# Design review of a nanobody against an Fe-S cluster protector protein

Target, Fe-S cluster protector protein from unclassified Acidobacteriota: MPQCRRCGKAGDSPPPHRIPFPPEVKEKVASSVCAECWREWEDMEVKVINEYRLNFLDPDHRAMLQRACLEYLNLQA

Starting nanobody, numbered sequentially along the chain: QVQLVESGGGMVQPGGSLRLSCAASGFAVYYLYMSWVRRAPGKGPEWVSTIAARNGGTSYADSVKGRFTISRDNAKNTLYLQMNSLKPEDTALYYCTATNYDDSFKDDIDSTYWGQGTQVTVSS

This is the structural model for those sequences.
């Protein structure tokens, strides 16, 4: 991709298989951020899950993770 | 389709250890957020631990942190829960779960798959 929305650099897109989110979010990430910034989110995701004690039985916790991802990657509307 | 089969439960004395296994089929354990959930007699579900899709980041309920370890073996497609320093309050039916985050088109917020559970009993 020519310009990552998070870091502003050109870079490879993340492989879609590594984006474990719904298709709309997956497409936005794959078209808008570089693979390096996606790997940085993956490290941050671990911290978010631990800090908020995310319980994937709770749909509000699942939605929180998606919002945190979009905010971190500068992809919020 | 998606199946989760737990094993490794049993009776153990306080302070003992058990390792639970969850054999998965119909998906790769690497692709889904996977959790252990337990139900003590007469109680609702209590979340125990989660391992994140892909990166494998882990989280634990305060009641088990430092005693339990969640892990997975991608080659065997199996999730584990190592339980050490077991206490009577850990007595419960332990379920393996997998959450499919990709279900937003179905608007199915309950796309969580459950095994049948394996019983852990901690008593003197």
């Amino acid at each position: 991709m020519p310009q990552c929305r998070r870091c502003g650099k050109a870079g490879d897109s993340p492989p879609p298989h590594r984006i474990p989110f719904p298709p709309e979010v997956k497409e936005k990430v794959a078209s808008s951020v570089c693979a390096e910034c996606w790997r940085e989110w993956e490290d941050m995701e671990v911290k978010v899950i631990n800090e908020y004690r995310l319980n994937f039985l709770d749909p509000d916790h699942r939605a929180m993770l998606q919002r945190a991802c979009l905010e971190y990657l500068n992809l919020q509307a | 389709q998606v199946q989760l089969v737990e094993s490794g439960g049993g009776m153990v004395q306080p302070g003992g250890s058990l390792r639970l296994s969850c054999a998965a089929s119909g998906f790769a354990v690497y692709y889904l957020y996977m959790s252990w959930v337990r139900r003590a007699p007469g109680k609702g579900p209590e979340w125990v631990s989660t391992i994140a899709a892909r990166n494998g980041g882990t989280s634990y309920a305060d009641s088990v942190k430092g005693r339990f370890t969640i892990s997975r073996d991608n080659a065997k497609n199996t999730l584990y829960l190592q339980m050490n320093s077991l206490k009577p309050e850990d007595t419960a039916l332990y379920y393996c779960t997998a959450t499919n985050y990709d279900d937003s088109f179905k608007d199915d917020i309950d796309s969580t798959y459950w095994g049948q559970g394996t019983q852990v009993t901690v008593s003197s």

All structures and effects on binding described here are computed, and none is an experimental observation.

1. The first candidate makes the substitution Y31F in CDR1 and scores level with the starting nanobody, which remains the working design. The change removes a hydroxyl and keeps the aromatic ring. Neither version is placed reliably on the target, so there are no contacts to compare.

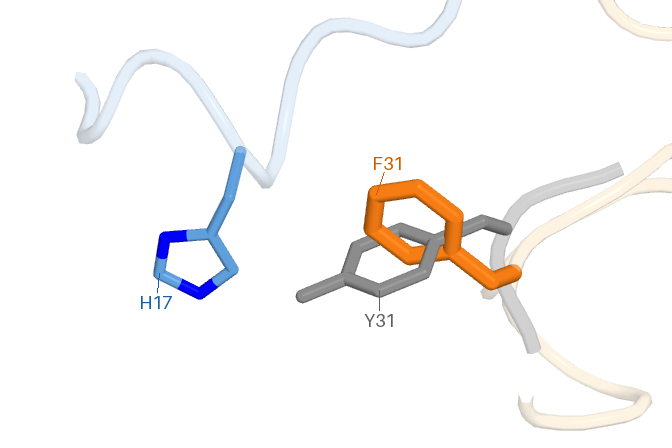
Y31F near target H17, with the old side chain in gray, the new one in orange and the target in blue. Dashes in these pictures mark polar contacts in a single prediction; the text counts only contacts that most of the models share.

2. With T99S and Y101I in CDR3, predicted affinity falls. Serine lacks threonine's methyl group, and isoleucine replaces an aromatic ring with a smaller branched chain. The binding mode is uncertain before and after, and the effects of the two substitutions cannot be separated.

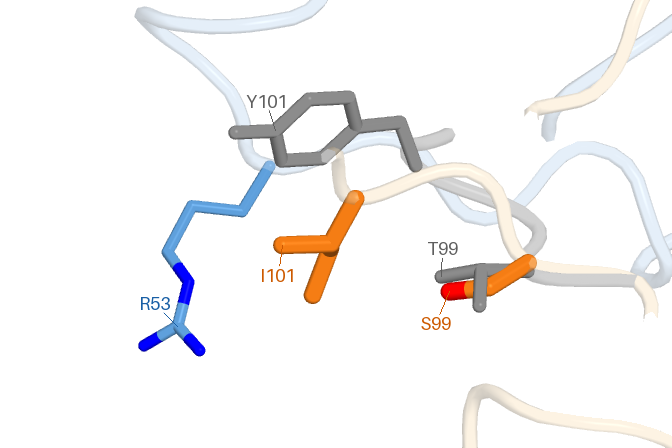
T99S and Y101I with target R53, the old binder laid onto the new pose.

3. S104K, also in CDR3, scores below the working design. A long, positively charged side chain replaces a small polar one, but without a dependable model of either complex the reason for the loss is unknown.

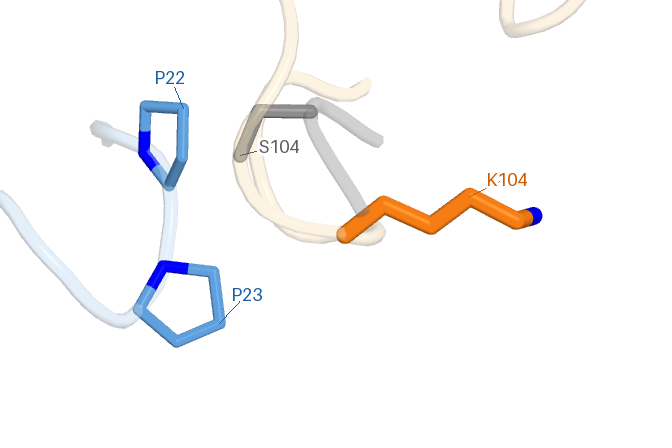
S104K with target P22 and P23.

4. Pairing R54T in CDR2 with Y101I in CDR3 lowers predicted affinity. The binder gives up a positive charge and an aromatic ring, and its placement stays unresolved. Y101I is shared with candidate 2, which suggests that the tyrosine is useful, although neither candidate isolates it.

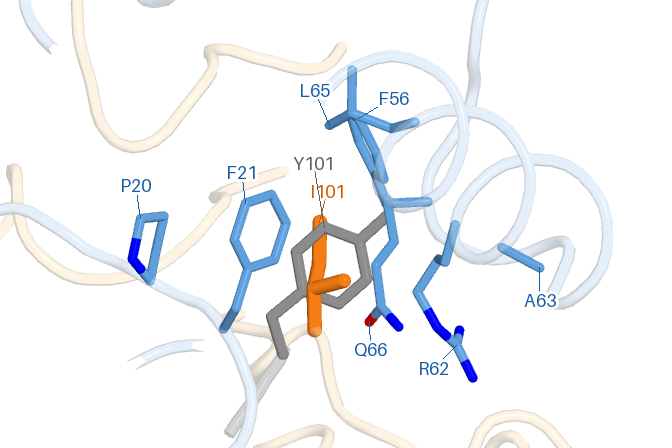
Y101I among target P20, F21, F56, R62 and Q66.

5. A52L enlarges a CDR2 side chain, and predicted affinity rises. The nanobody now takes a well-defined position, with L52 resting against target E45, I49 and F56. Leucine probably reaches a largely hydrophobic patch, between a helix and the following loop, that alanine is too short to fill. This candidate becomes the working design.

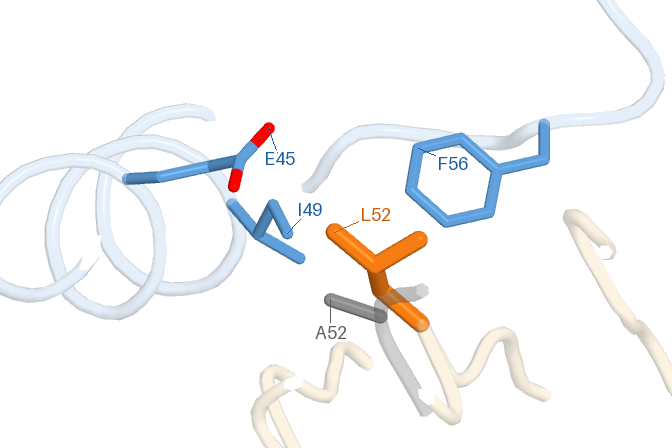
A52L with target E45, I49 and F56.

6. The combination of R54N in CDR2 and D107R in CDR3 scores far below the working design. Binder R54 lies against target P20 and forms salt bridges with E42 and E45, whereas binder D107 has no consistent partner. After the substitutions, the complex is no longer modelled reliably. Losing the arginine's contacts is a plausible cause, but the charge reversal at 107 may contribute.

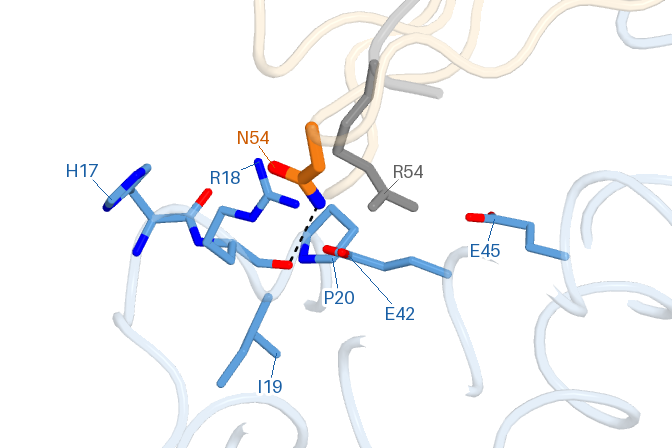
R54N with target H17, R18, P20, E42 and E45.

7. When CDR3 takes F105D, predicted affinity falls. The phenylalanine sits against target A63 and Q66, while the aspartate version has no trustworthy placement. A short, charged side chain is probably a poor replacement for the ring's nonpolar surface.

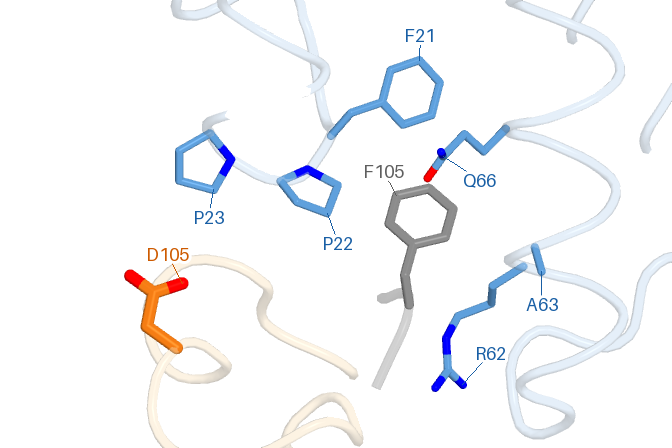
F105D laid onto the earlier design's pose, with target F21, R62, A63 and Q66.

8. T50Q in CDR2 and F105H in CDR3 together score below the working design. Binder T50 touches target F56 and hydrogen-bonds to its backbone, and binder F105 meets target A63 and Q66. With a longer side chain at 50 and a more polar ring at 105, the binding mode becomes uncertain. Either change could be responsible.

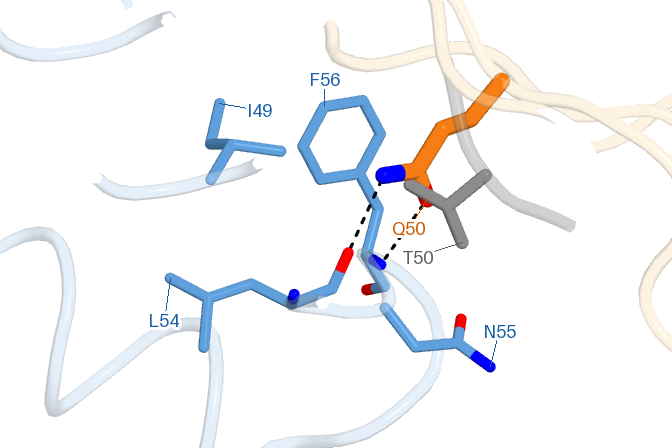
T50Q with target I49, L54, N55 and F56.

9. With A53P in CDR2 and T99I in CDR3, predicted affinity rises sharply. Binder A53 has no lasting contact, whereas P53 meets target P20, and position 99 lies against target R62 both before and after. The nanobody also shifts, so that its Y33 leaves target R62, settles against P20 and F21, and hydrogen-bonds to E45. Hydrogen bonds from binder Y30 to target R18 and from binder W47 to target N55 disappear. Proline may stiffen CDR2 while isoleucine adds nonpolar surface, but neither can be credited alone. Both enter the working design.

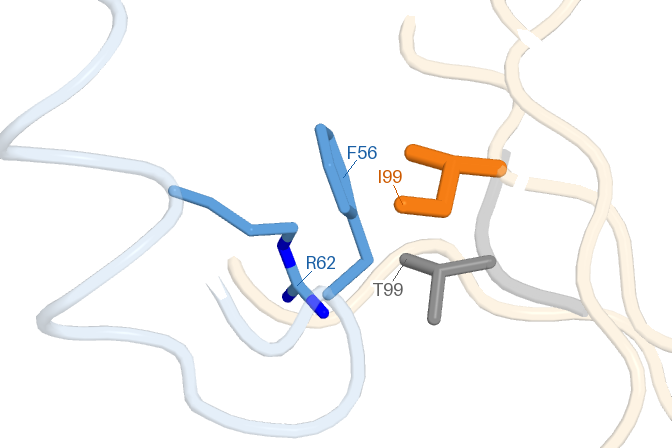
T99I with target F56 and R62.

10. The next candidate combines N55F in CDR2 with D102S and D110N in CDR3, and predicted affinity falls steeply. In the working design, binder N55 hydrogen-bonds to the backbone of target E42, and binder D102 and D110 form salt bridges with target K26 and R62, respectively. The candidate cannot be positioned with confidence. Removing so much polar and charge complementarity at once may explain the loss.

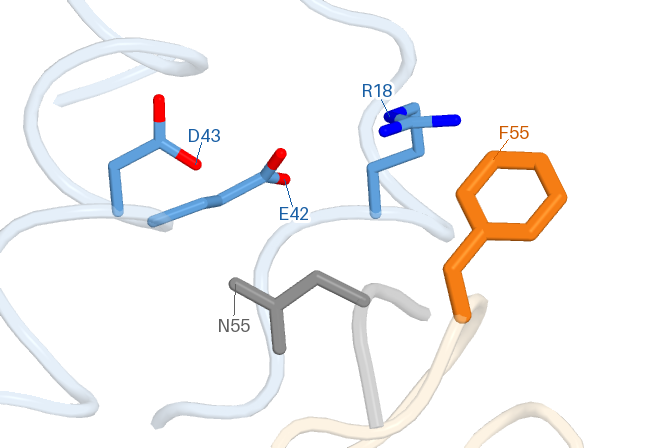
N55F with target R18, E42 and D43.

11. Y31N, N55Q and D110Y, one in each CDR, score far below the working design. Position 31 loses its contact with target H17, while Q55 keeps the hydrogen bond to the backbone of target E42. Binder Y110 leans on target R62 without the former salt bridge or backbone hydrogen bond. Binder Y33 also parts from target F21, and new contacts with target L57 and P22 evidently do not compensate. The loss cannot be assigned to one substitution.

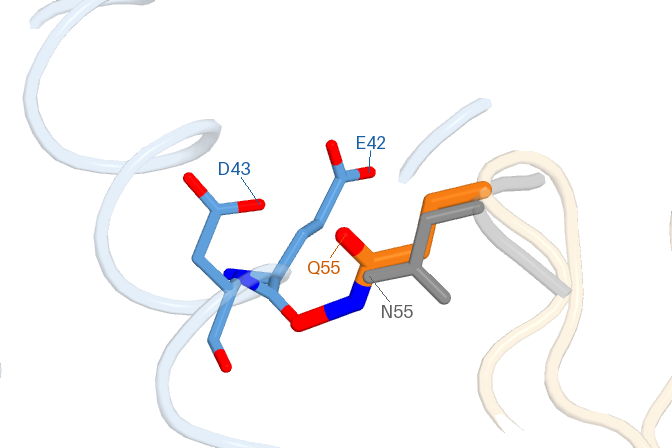
N55Q with target E42 and D43.

12. S111V in CDR3 leaves predicted affinity about the same and is not adopted. Serine has no regular partner, and valine only grazes target R62. Binder V37 gains contact with target L57, while binder D110 loses its salt bridge and hydrogen bond to target R62. That pairing therefore seems dispensable, which weakens it as an explanation for candidates 10 and 11.

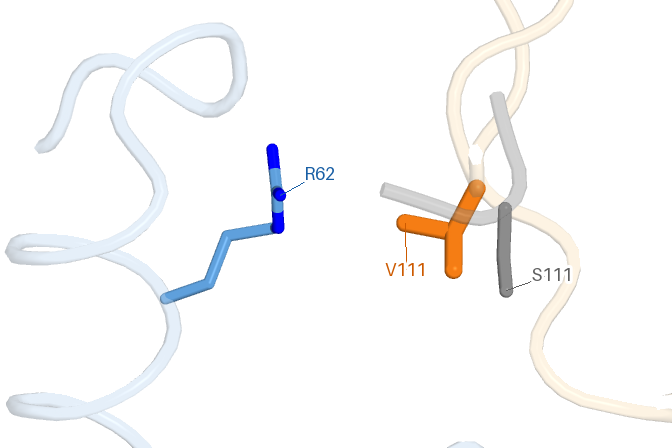
S111V with target R62.

13. L52N in CDR2 scores far below the working design. Leucine nestles against target E45, V46 and I49, and with asparagine the defined binding mode is lost. The two side chains are similar in size, so this result and candidate 5 together suggest that the site needs hydrophobic character as well as reach.

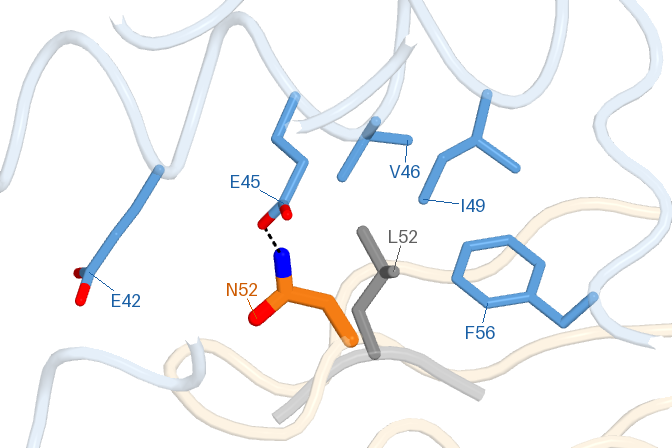
L52N with target E45, V46, I49 and F56.

14. R54Y in CDR2 joins S111V and T112L in CDR3, and predicted affinity rises. Binder R54 forms a salt bridge with target E42 but sits close to the positive charge of target R18. Tyrosine instead lies along target H17 and R18 and hydrogen-bonds to the H17 backbone, plausibly relieving repulsion. Binder V111 brushes target R62, and L112 extends threonine's light contact with that residue to target F56 and L57. Binder D110 again lets go of target R62. Since S111V alone is neutral, the gain more likely involves R54Y or T112L. All three are carried into the working design.

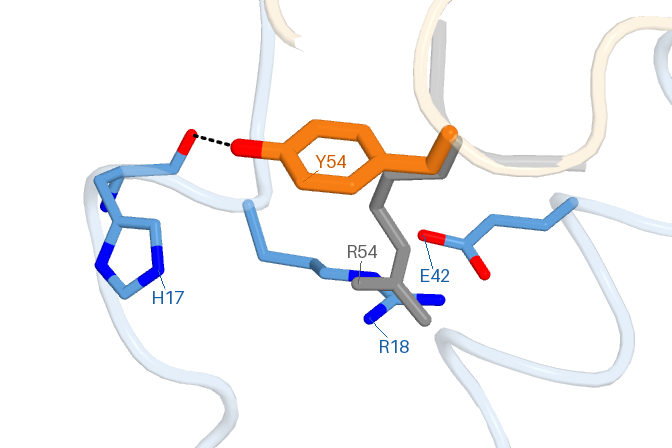
R54Y with target H17, R18 and E42.

15. With D103I in CDR3, predicted affinity falls. Aspartate only skims target P23, and isoleucine finds no stable partner, so local contacts do not explain the result. Elsewhere, binder Y33 loses target F21, binder F105 reaches target P23, and binder W47 replaces P45 against target L57.

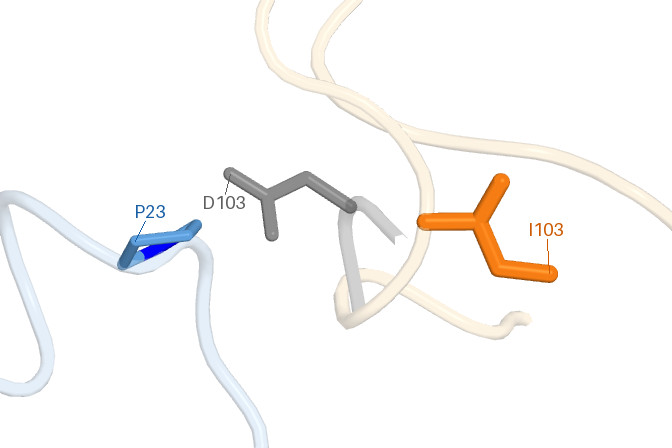
D103I with target P23.

16. A candidate carrying S59W in CDR2 and I99Y in CDR3 scores far below the working design. Tryptophan keeps serine's contact with target I49, adds F56 and hydrogen-bonds to the backbone of target L54. Tyrosine meets target F56 and R62, as isoleucine does. Despite further gains at binder Y101 and F105, the binder's Y33, T50 and T58 lose their respective contacts with target F21, F56 and N50. One or both large rings may be crowding their neighbours out of place.

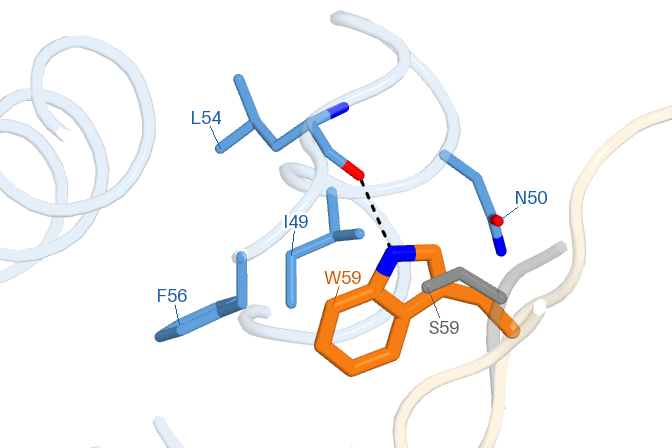
S59W with target I49, N50, L54 and F56.

17. I109P in CDR3 scores about level with the working design and is not kept. Neither side chain engages the target consistently, which may be why proline is tolerated. In the framework, W47 takes over from P45 against target L57.

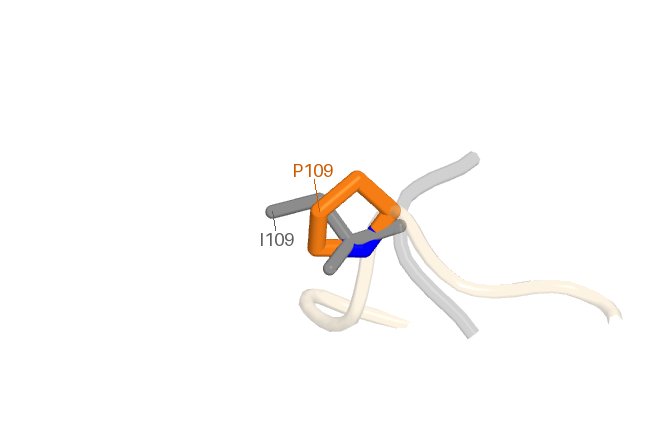
I109P, with no target residue close enough to be drawn.

18. After Y54L in CDR2, predicted affinity falls sharply. Leucine still touches target R18 but loses both the packing against target H17 and the hydrogen bond to its backbone. Binder Y33 separates from target F21, binder Y101 moves its hydrogen bond from target Q66 to the R62 backbone, and binder Y31 gains one to target K26. An uncharged side chain is apparently not enough at 54, and tyrosine's ring and hydrogen bonding probably matter.

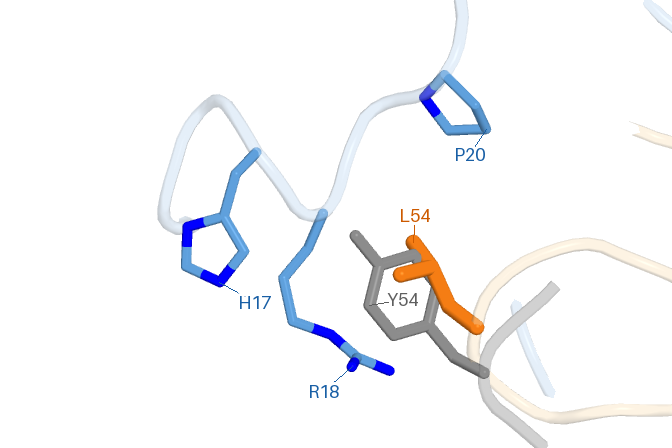
Y54L with target H17, R18 and P20.

The best design overall is candidate 14, which carries A52L, A53P, R54Y, T99I, S111V and T112L. Its predicted affinity is far above that of the starting nanobody, and its interface is modelled with confidence.

Final sequence: QVQLVESGGGMVQPGGSLRLSCAASGFAVYYLYMSWVRRAPGKGPEWVSTILPYNGGTSYADSVKGRFTISRDNAKNTLYLQMNSLKPEDTALYYCTAINYDDSFKDDIDVLYWGQGTQVTVSS

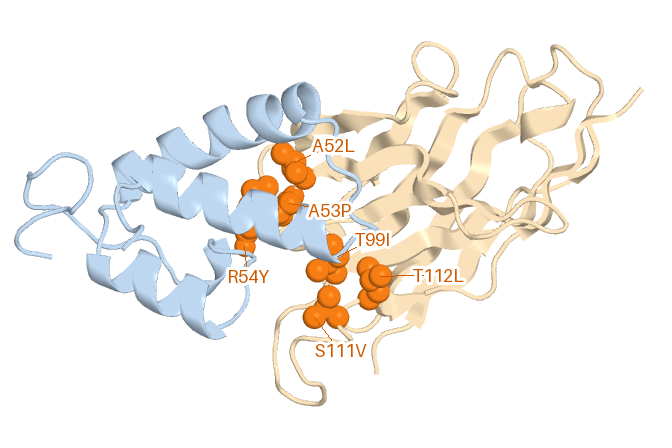
The whole final complex, with the target in pale blue, the binder in pale orange and the side chains that differ from the start as orange spheres.

Against this target, the predictions favor a close, largely nonpolar fit supported by hydrogen bonds. The clearest preferences are in CDR2: a hydrophobic leucine at 52 against the target helix bearing E45, V46 and I49, and a tyrosine at 54 against target H17 and R18. Binder P53 and I99 are favored as a pair, with proline on target P20 and the medium-sized aliphatic chain on target F56 and R62.

Unchanged tyrosines also carry the modelled interface. Binder Y33 spans target P20, F21, E45, F56 and L65, while binder Y101 covers the target's P20 to P22 loop and hydrogen-bonds to Q66. Wherever Y33 is seen to lose target F21, predicted affinity falls, although that does not establish cause. Around this core, binder N55 and T58 hydrogen-bond to target E42 and N50, framework V37, P45 and W114 surround target L57, and binder D62 pairs with target R53.

The predictions disfavor a tiny or polar residue at binder position 52, leucine at 54, isoleucine at 103, and large aromatics at 59 and 99 together. Polar replacements for F105 also fare poorly, though they are tested only before the binding mode shifts, and so do the combined changes involving binder N55 and D110. Positions 109 and 111 tolerate the substitutions tried, and new contacts are unlikely to raise predicted affinity if they displace the existing core.